Side-chain swaps in a minibinder against ribosomal protein bL21

The target is large ribosomal subunit protein bL21 from Candidatus Woykebacteria.

Target sequence: MKYAVIRTGGKQYKVMEGQTLVIEKVDVEKEKPIEFDQVLLLVEDDKAKIGQPILEAKVKAKVIDHIKGEKIDVFKYKAKTGYHRKIGHRQNLTKVQIEKIG

Starting binder: DRREILQEFLQQDPSAAKILEFLVDIILFMDNGDQSEEDRQEFLKSYQQLRKKYGADEVDEYAYLLYQLLRPD

Structure prediction before any mutation:
């Protein structure tokens, strides 16, 4: 079994070859390849490689589609007044298919 | 350094790949802000079962080192 943990868009994802997943938006055209080079961890069978902090391995994927996520509350990063007004906001997300790890 | 220590432990333990994958799943899942309290309790129960099976001190040390790897900074 082979998987990696990548960091993209400030988030971490466990990925496996052939997997489809939804990540933070990337500026790559639909049906075009993308390469993730921030690989934190790579595990193949009973062997693990741990980034120090980043491995030289790469993860190749293809952009499947760009989508909007569910509406979410607007976060309170700038206003700490004890009262919050929640409003809907939809994340811009990208669906990718993992093609090759390593 | 702590990352080298984790690498060496993973090479010495024949069960290490299963332990590592389970810890990765727990850590990445627990960082999800949308999980319910019931889901969190199920993951904590699973973590405690892992501690019983493989040793509490070892599991906690591996989880700490892995958490540091997978978090920014």
């Amino acid at each position: 079994m082979k998987y990696a943990v990548i960091r993209t868009g400030g988030k971490q994802y466990k990925v496996m070859e052939g997997q489809t997943l939804v990540i933070e938006k990337v500026d790559v055209e639909k049906e075009k390849p993308i390469e993730f080079d921030q690989v934190l961890l790579l595990v193949e069978d009973d062997k693990a490689k741990i980034g120090q902090p980043i491995l030289e391995a790469k993860v190749k994927a293809k952009v499947i589609d760009h989508i909007k996520g569910e509406k979410i509350d607007v976060f309170k990063y700038k206003a700490k007044t004890g009262y919050h007004r929640k409003i809907g906001h939809r994340q811009n997300l990208t669906k990718v298919q993992i093609e090759k790890i390593g | 350094d702590r990352r080298e220590i984790l690498q060496e432990f993973l090479q010495q333990d024949p069960s290490a790949a299963k332990i590592l994958e389970f810890l990765v799943d727990i850590i990445l899942f627990m960082d999800n802000g949308d999980q319910s309290e019931e889901d969190r309790q199920e993951f904590l129960k699973s973590y405690q079962q892992l501690r019983k099976k493989y040793g509490a001190d070892e599991v906690d040390e591996y989880a700490y080192l892995l958490y540091q790897l997978l978090r920014p900074d």

All structures and binding outcomes described here are computed, not measured.

Variant 1. L6Y + L28K + L69A replaces leucines in binder helices 1, 2 and 4, whose contacts are unknown because the starting design has no reliable pose. Predicted binding is reduced. The variant has no reliable pose either, so contacts cannot explain the loss. The starting design remains the parent sequence.

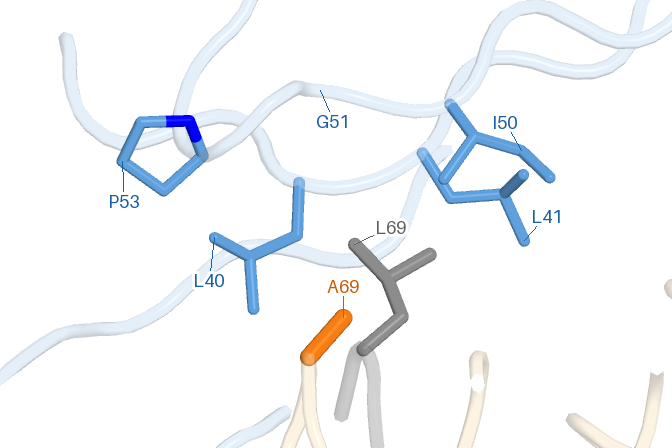
L69A near target L40, L41, I50, G51 and P53, with the old side chain gray, the new one orange and target residues blue. Throughout, dashed lines are the polar contacts of just the one model drawn; the text counts only contacts that most of the models share.

Variant 2. E21N + R71V + D73Q removes three charges, one in helix 2 and two in the C-terminal loop, again with no known contacts. Computed binding goes up, and this becomes the parent sequence. A defined pose emerges in which binder N21 lies against target M1 and Y3 and hydrogen-bonds to target K14. Binder V71 and Q73 make no lasting contact. N21 is a plausible contributor, but the swaps are not tested separately.

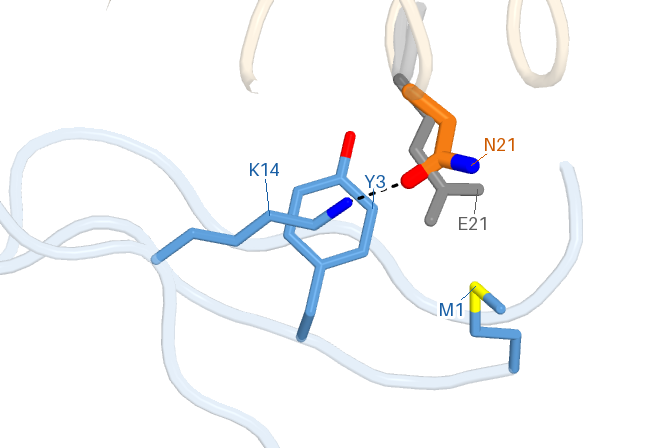
E21N with target M1, Y3 and K14.

Variant 3. D31E + P72Y alters a helix 2 aspartate that grazes target Q12 and a loop proline that grazes target R7 and Q12. Predicted binding is essentially unchanged, and the parent sequence stays. Binder E31 makes no stable contact, and Y72 only brushes target R7. Binder Q73 gains packing with target P53, while binder V24 and D25 lose theirs with target Y3 and K14, changes that may offset each other.

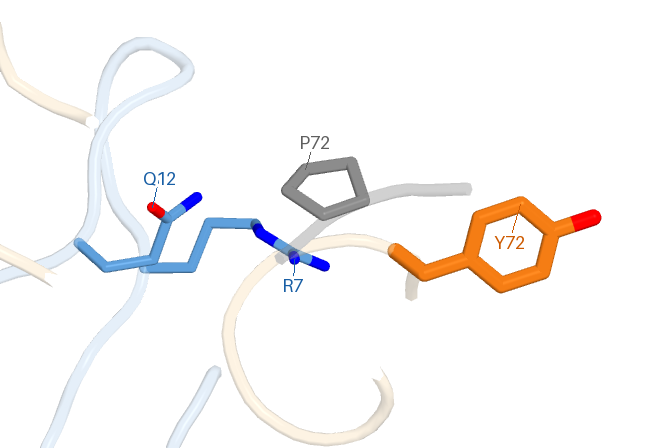
P72Y with target R7 and Q12.

Variant 4. L28K swaps a helix 2 leucine that rests on target strand residues V5, Q12, Y13 and K14. Computed binding drops sharply, and the swap is discarded. No reliable pose remains. Lysine probably disrupts a nonpolar contact while bringing a positive charge close to target K14.

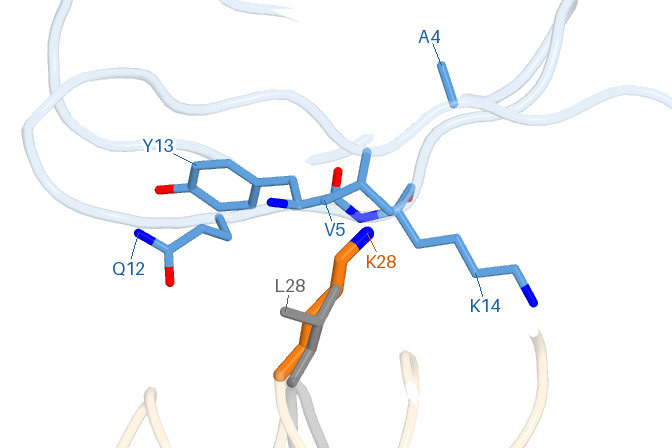
L28K, laid onto the earlier pose, with target A4, V5, Q12, Y13 and K14.

Variant 5. S15D + A17I changes two helix 2 residues: the serine has no lasting contact, and the alanine sits against target loop residue D46. Predicted binding is improved, and both swaps enter the parent sequence. Binder D15 stays off the target, while I17 keeps the contact with target D46 and may offer it more surface. Binder N21 moves its hydrogen bond from target K14 to Y3, and binder V24 loses packing with both. Neither swap can be credited alone.

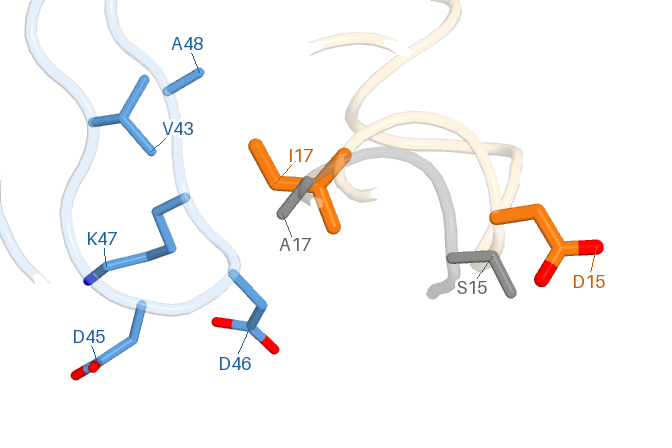
A17I and S15D with target V43, D45, D46, K47 and A48.

Variant 6. I17H replaces the isoleucine that lies against target D46. The swap is predicted to be harmful and is not kept. Histidine still meets target D46, but binder N21 switches back from target Y3 to K14, and binder R3 and L10 lose packing with target P53 and I50, respectively. The flat, polar ring may seat the binder less well than an aliphatic side chain does.

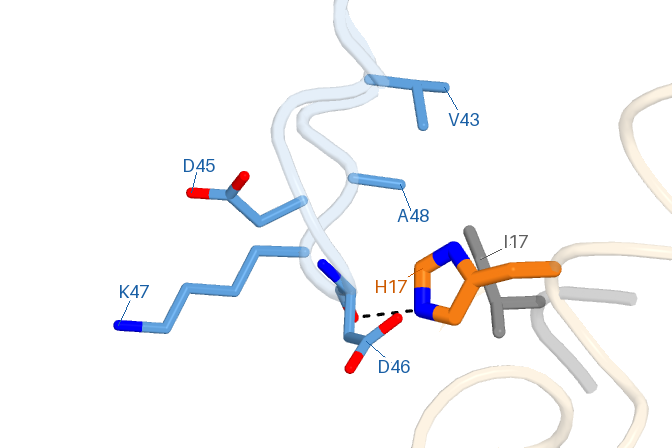
I17H with target V43, D45, D46, K47 and A48.

Variant 7. G33P changes a binder loop glycine with no persistent target contact. It is predicted to be harmless but brings no gain, so the parent sequence stands. Proline also stays clear of the target, and the loop apparently tolerates its stiffer backbone.

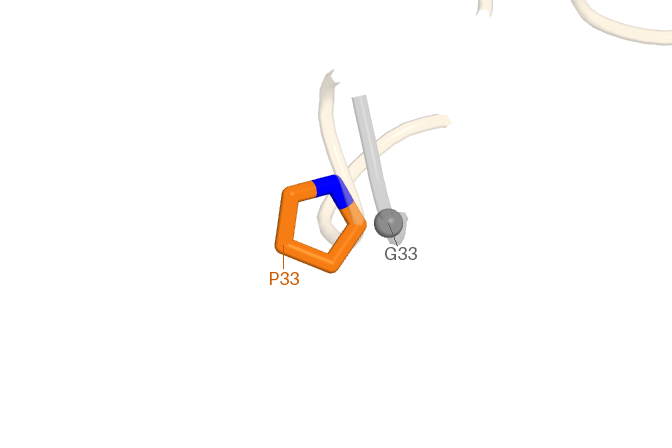
G33P, with no target residue close enough to be drawn.

Variant 8. R3F replaces a helix 1 arginine that packs against target I50, Q52 and P53 and hydrogen-bonds to the backbone of target G51. Computed binding holds about level, and the swap is not adopted. Phenylalanine keeps only the contacts with target I50 and Q52, while binder L69 gains one with target G51. The arginine's charge and hydrogen bond therefore seem dispensable.

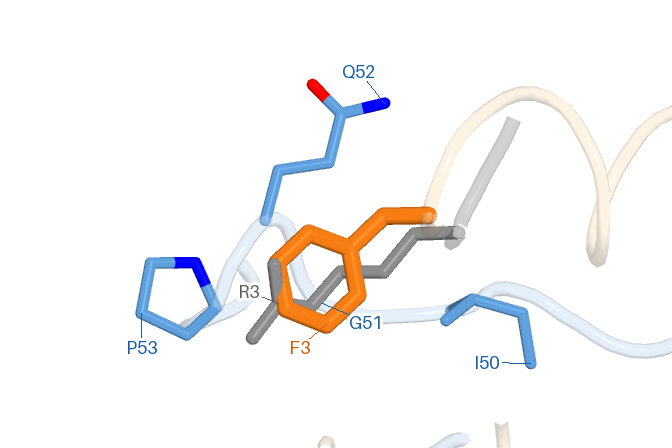
R3F with target I50, G51, Q52 and P53.

Variant 9. Y62M swaps a helix 4 tyrosine that has no lasting contact with the target. Computed binding goes up, and M62 joins the parent sequence. Methionine makes no stable target contact either, so the interface does not explain the gain. An effect on the binder's own packing is possible.

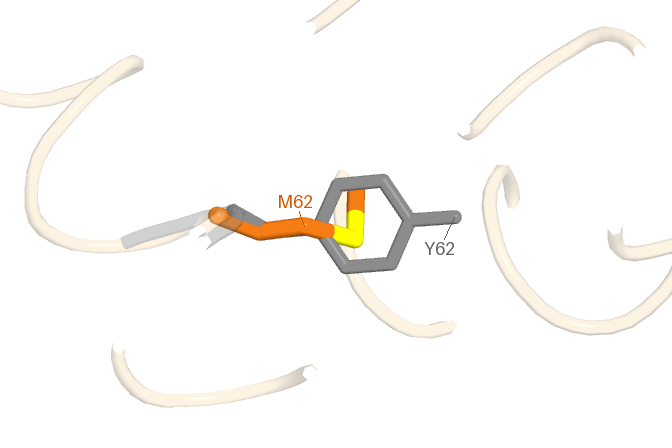
Y62M, with no target residue near enough to be drawn.

Variant 10. L70A shortens a helix 4 leucine that lies on target V5 and L40 and whose backbone hydrogen-bonds to target R7. Predicted binding is greatly reduced, and the leucine is retained. Alanine loses that packing, and its backbone bonds to target Q12 instead. Binder Q7 gains a hydrogen bond to the backbone of target I50. These polar contacts apparently cannot replace a side chain that covers the hydrophobic strand surface.

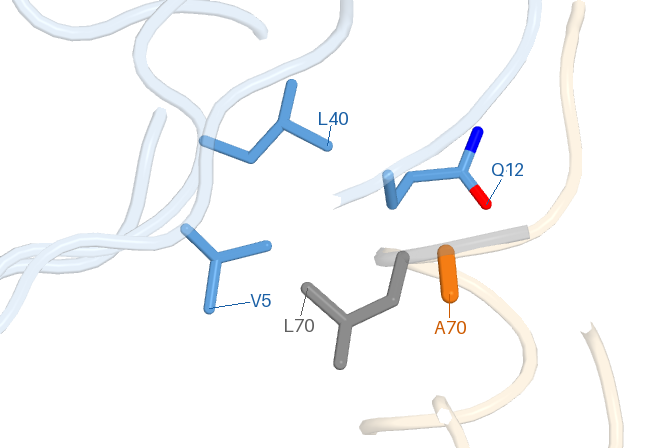
L70A with target V5, Q12 and L40.

Variant 11. L10F + V71S changes a helix 1 leucine that brushes target A48 and I50 and a loop valine that brushes target R7 and Q12. Computed binding goes down, and the pair is dropped. Binder F10 packs against target I50, and the backbone of binder S71 bonds to target R7. Binder Q7 and L20 also gain contacts, but binder R3 loses its hold on target I50 and G51. The bulkier ring may displace helix 1, though the serine could also be responsible.

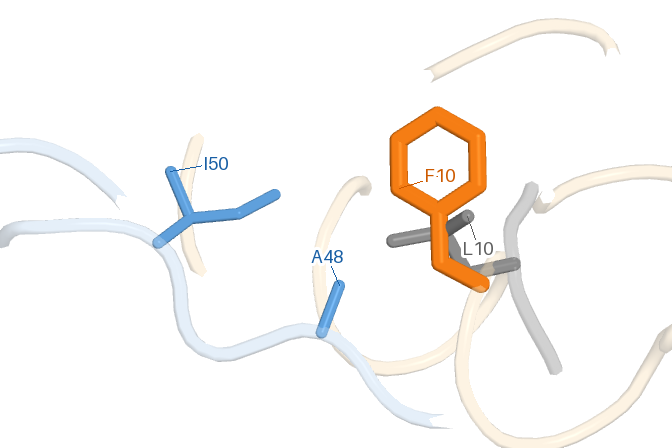
L10F with target A48 and I50.

Variant 12. R3L + L10E replaces the helix 1 arginine that contacts target I50 through P53 and the leucine that grazes target A48 and I50. Together they are predicted to be harmful, and neither is kept. Binder L3 only skims target Q52, and E10 only skims target A48. Binder I17 gains packing with target A48, but binder L69 loses it with target I50. Since position 3 tolerates phenylalanine, a charge at position 10, near nonpolar target residues, is a reasonable suspect.

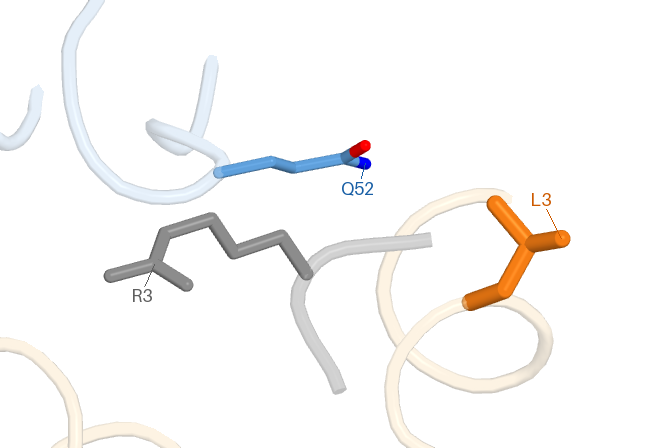
R3L, with the old binder laid onto the new pose, beside target Q52.

Variant 13. L69E + L70F swaps adjacent helix 4 leucines, the first lying against target I50 and the second against target V5 and L40. Predicted binding is reduced, leaving the parent sequence as it was. Binder F70 keeps the leucine's contacts and adds target L41, whereas E69 leaves target I50 and just reaches target R7 and G51. The glutamate may suit this nonpolar spot poorly, but crowding by the ring cannot be excluded.

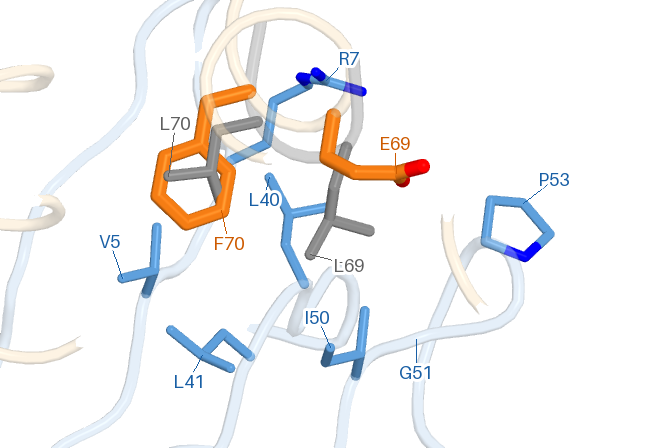
L70F and L69E with target V5, R7, L40, L41, I50, G51 and P53.

Variant 14. V24I + D25E + L69K changes a helix 2 valine in light contact with target Y3, V5, K14 and L41, the aspartate salt-bridged to target K14, and the leucine against target I50. Computed binding falls steeply, and all three are discarded. Binder I24 meets target V5, and E25 keeps the salt bridge. Binder K69 packs against target L40, I50 and G51 and hydrogen-bonds to target R7, G51 and P53, while binder N21 loses packing with target Y3. The added contacts do not explain the loss; a partly buried lysine or a crowded helix 2 might.

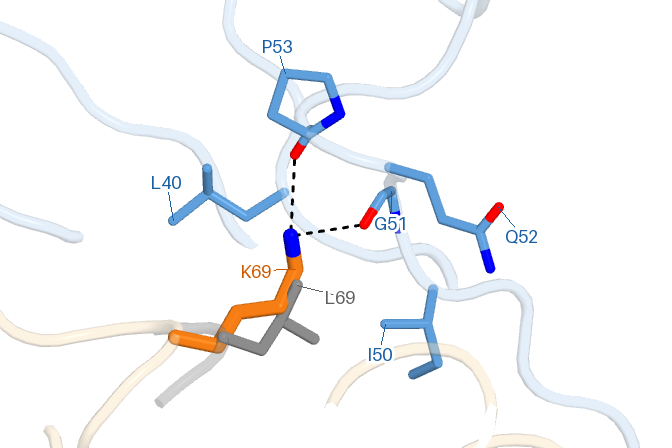
L69K with target L40, I50, G51, Q52 and P53.

Variant 15. N21Q + L70S + P72V replaces the asparagine bonded to target Y3, the leucine on target V5 and L40, and the proline now resting on target R7 and Q12. The combination is predicted to be very harmful and is not carried forward. The binder no longer adopts a reliable pose. Given the result for L70A, losing the leucine may account for much of this, though the other swaps may contribute.

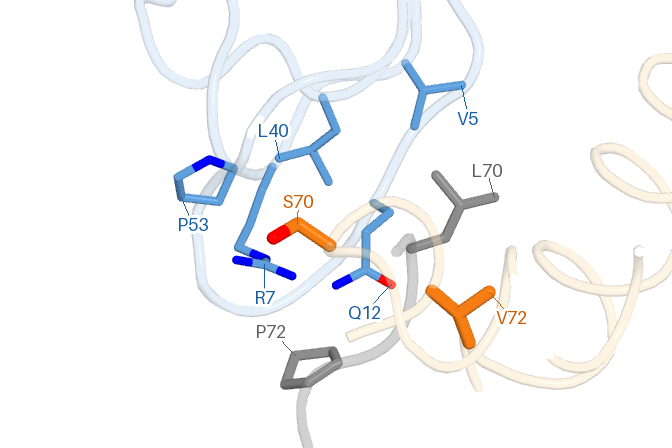
L70S and P72V with target V5, R7, Q12, L40 and P53.

Variant 16. D1S + R3A changes the N-terminal aspartate, which has no lasting contact, and the arginine that contacts target I50 through P53. Predicted binding is greatly improved, and this becomes the parent sequence. Binder S1 grazes target Q52, A3 packs against target I50 and Q52, and binder L69 loosens from target I50. Smaller, uncharged residues may let helix 1 settle better against this target loop, but the contacts do not clearly explain so large a gain, and neither swap is isolated.

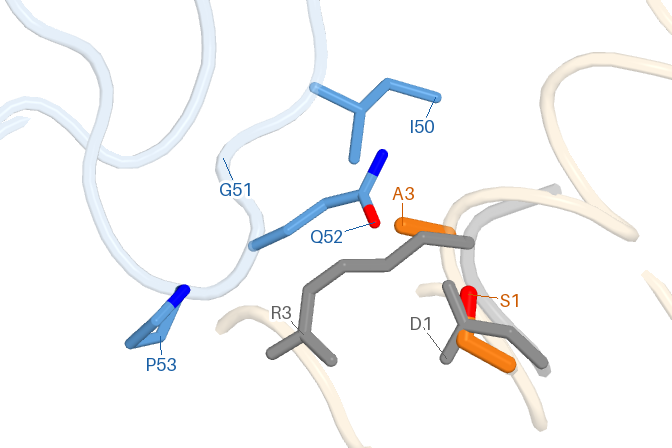
R3A and D1S with target I50, G51, Q52 and P53.

Variant 17. L69V shortens a helix 4 leucine now in only light contact with target R7, L40, I50 and G51. Predicted binding is about the same, so the parent sequence is retained. Valine packs against target I50. Binder L70 gains target L41 but loses its backbone bond to target R7, and binder P72 loses packing with target Q12. Either aliphatic residue seems to fit.

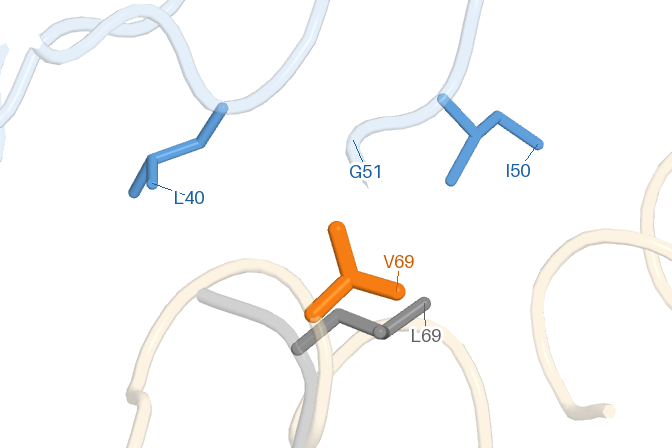
L69V with target L40, I50 and G51.

The best design is variant 16, which carries D1S + R3A + S15D + A17I + E21N + Y62M + R71V + D73Q. It has a confidently modelled interface and far better predicted binding than the start.

Final binder: SRAEILQEFLQQDPDAIKILNFLVDIILFMDNGDQSEEDRQEFLKSYQQLRKKYGADEVDEMAYLLYQLLVPQ

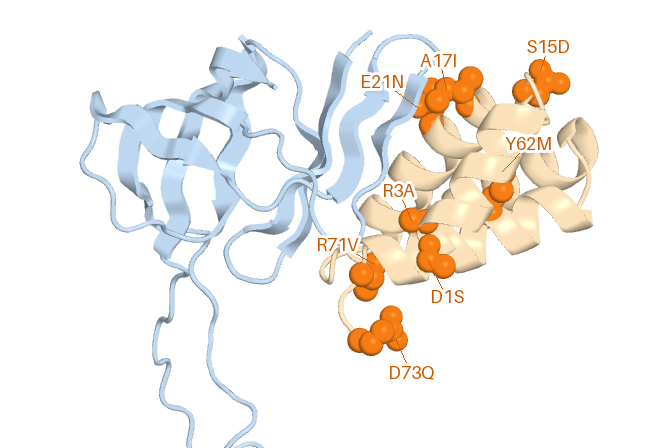
The final complex, with the target pale blue, the binder pale orange and side chains that differ from the start as orange spheres.

The predictions favor two binder leucines on the target's strands: L28 on target V5, Q12 and K14, and L70 on target V5 and L40. Around them, the favored design places binder N21 in a hydrogen bond with target Y3, D25 in a salt bridge with target K14, I17 against target D46, and P72 against target R7 and Q12. In helix 1, binder A3, L6 and Q7 cover target I50, and Q7 also bonds to the backbone of target A48. Small, uncharged residues at binder positions 1 and 3 are favored as a pair, as is methionine at 62, away from the interface.

The predictions most clearly disfavor lysine at binder position 28, a small residue at 70 and histidine at 17. Charged residues at 10 and 69 and phenylalanine at 10 are also suspect, although they appear only in combined swaps, so aliphatic side chains are the safer choice there.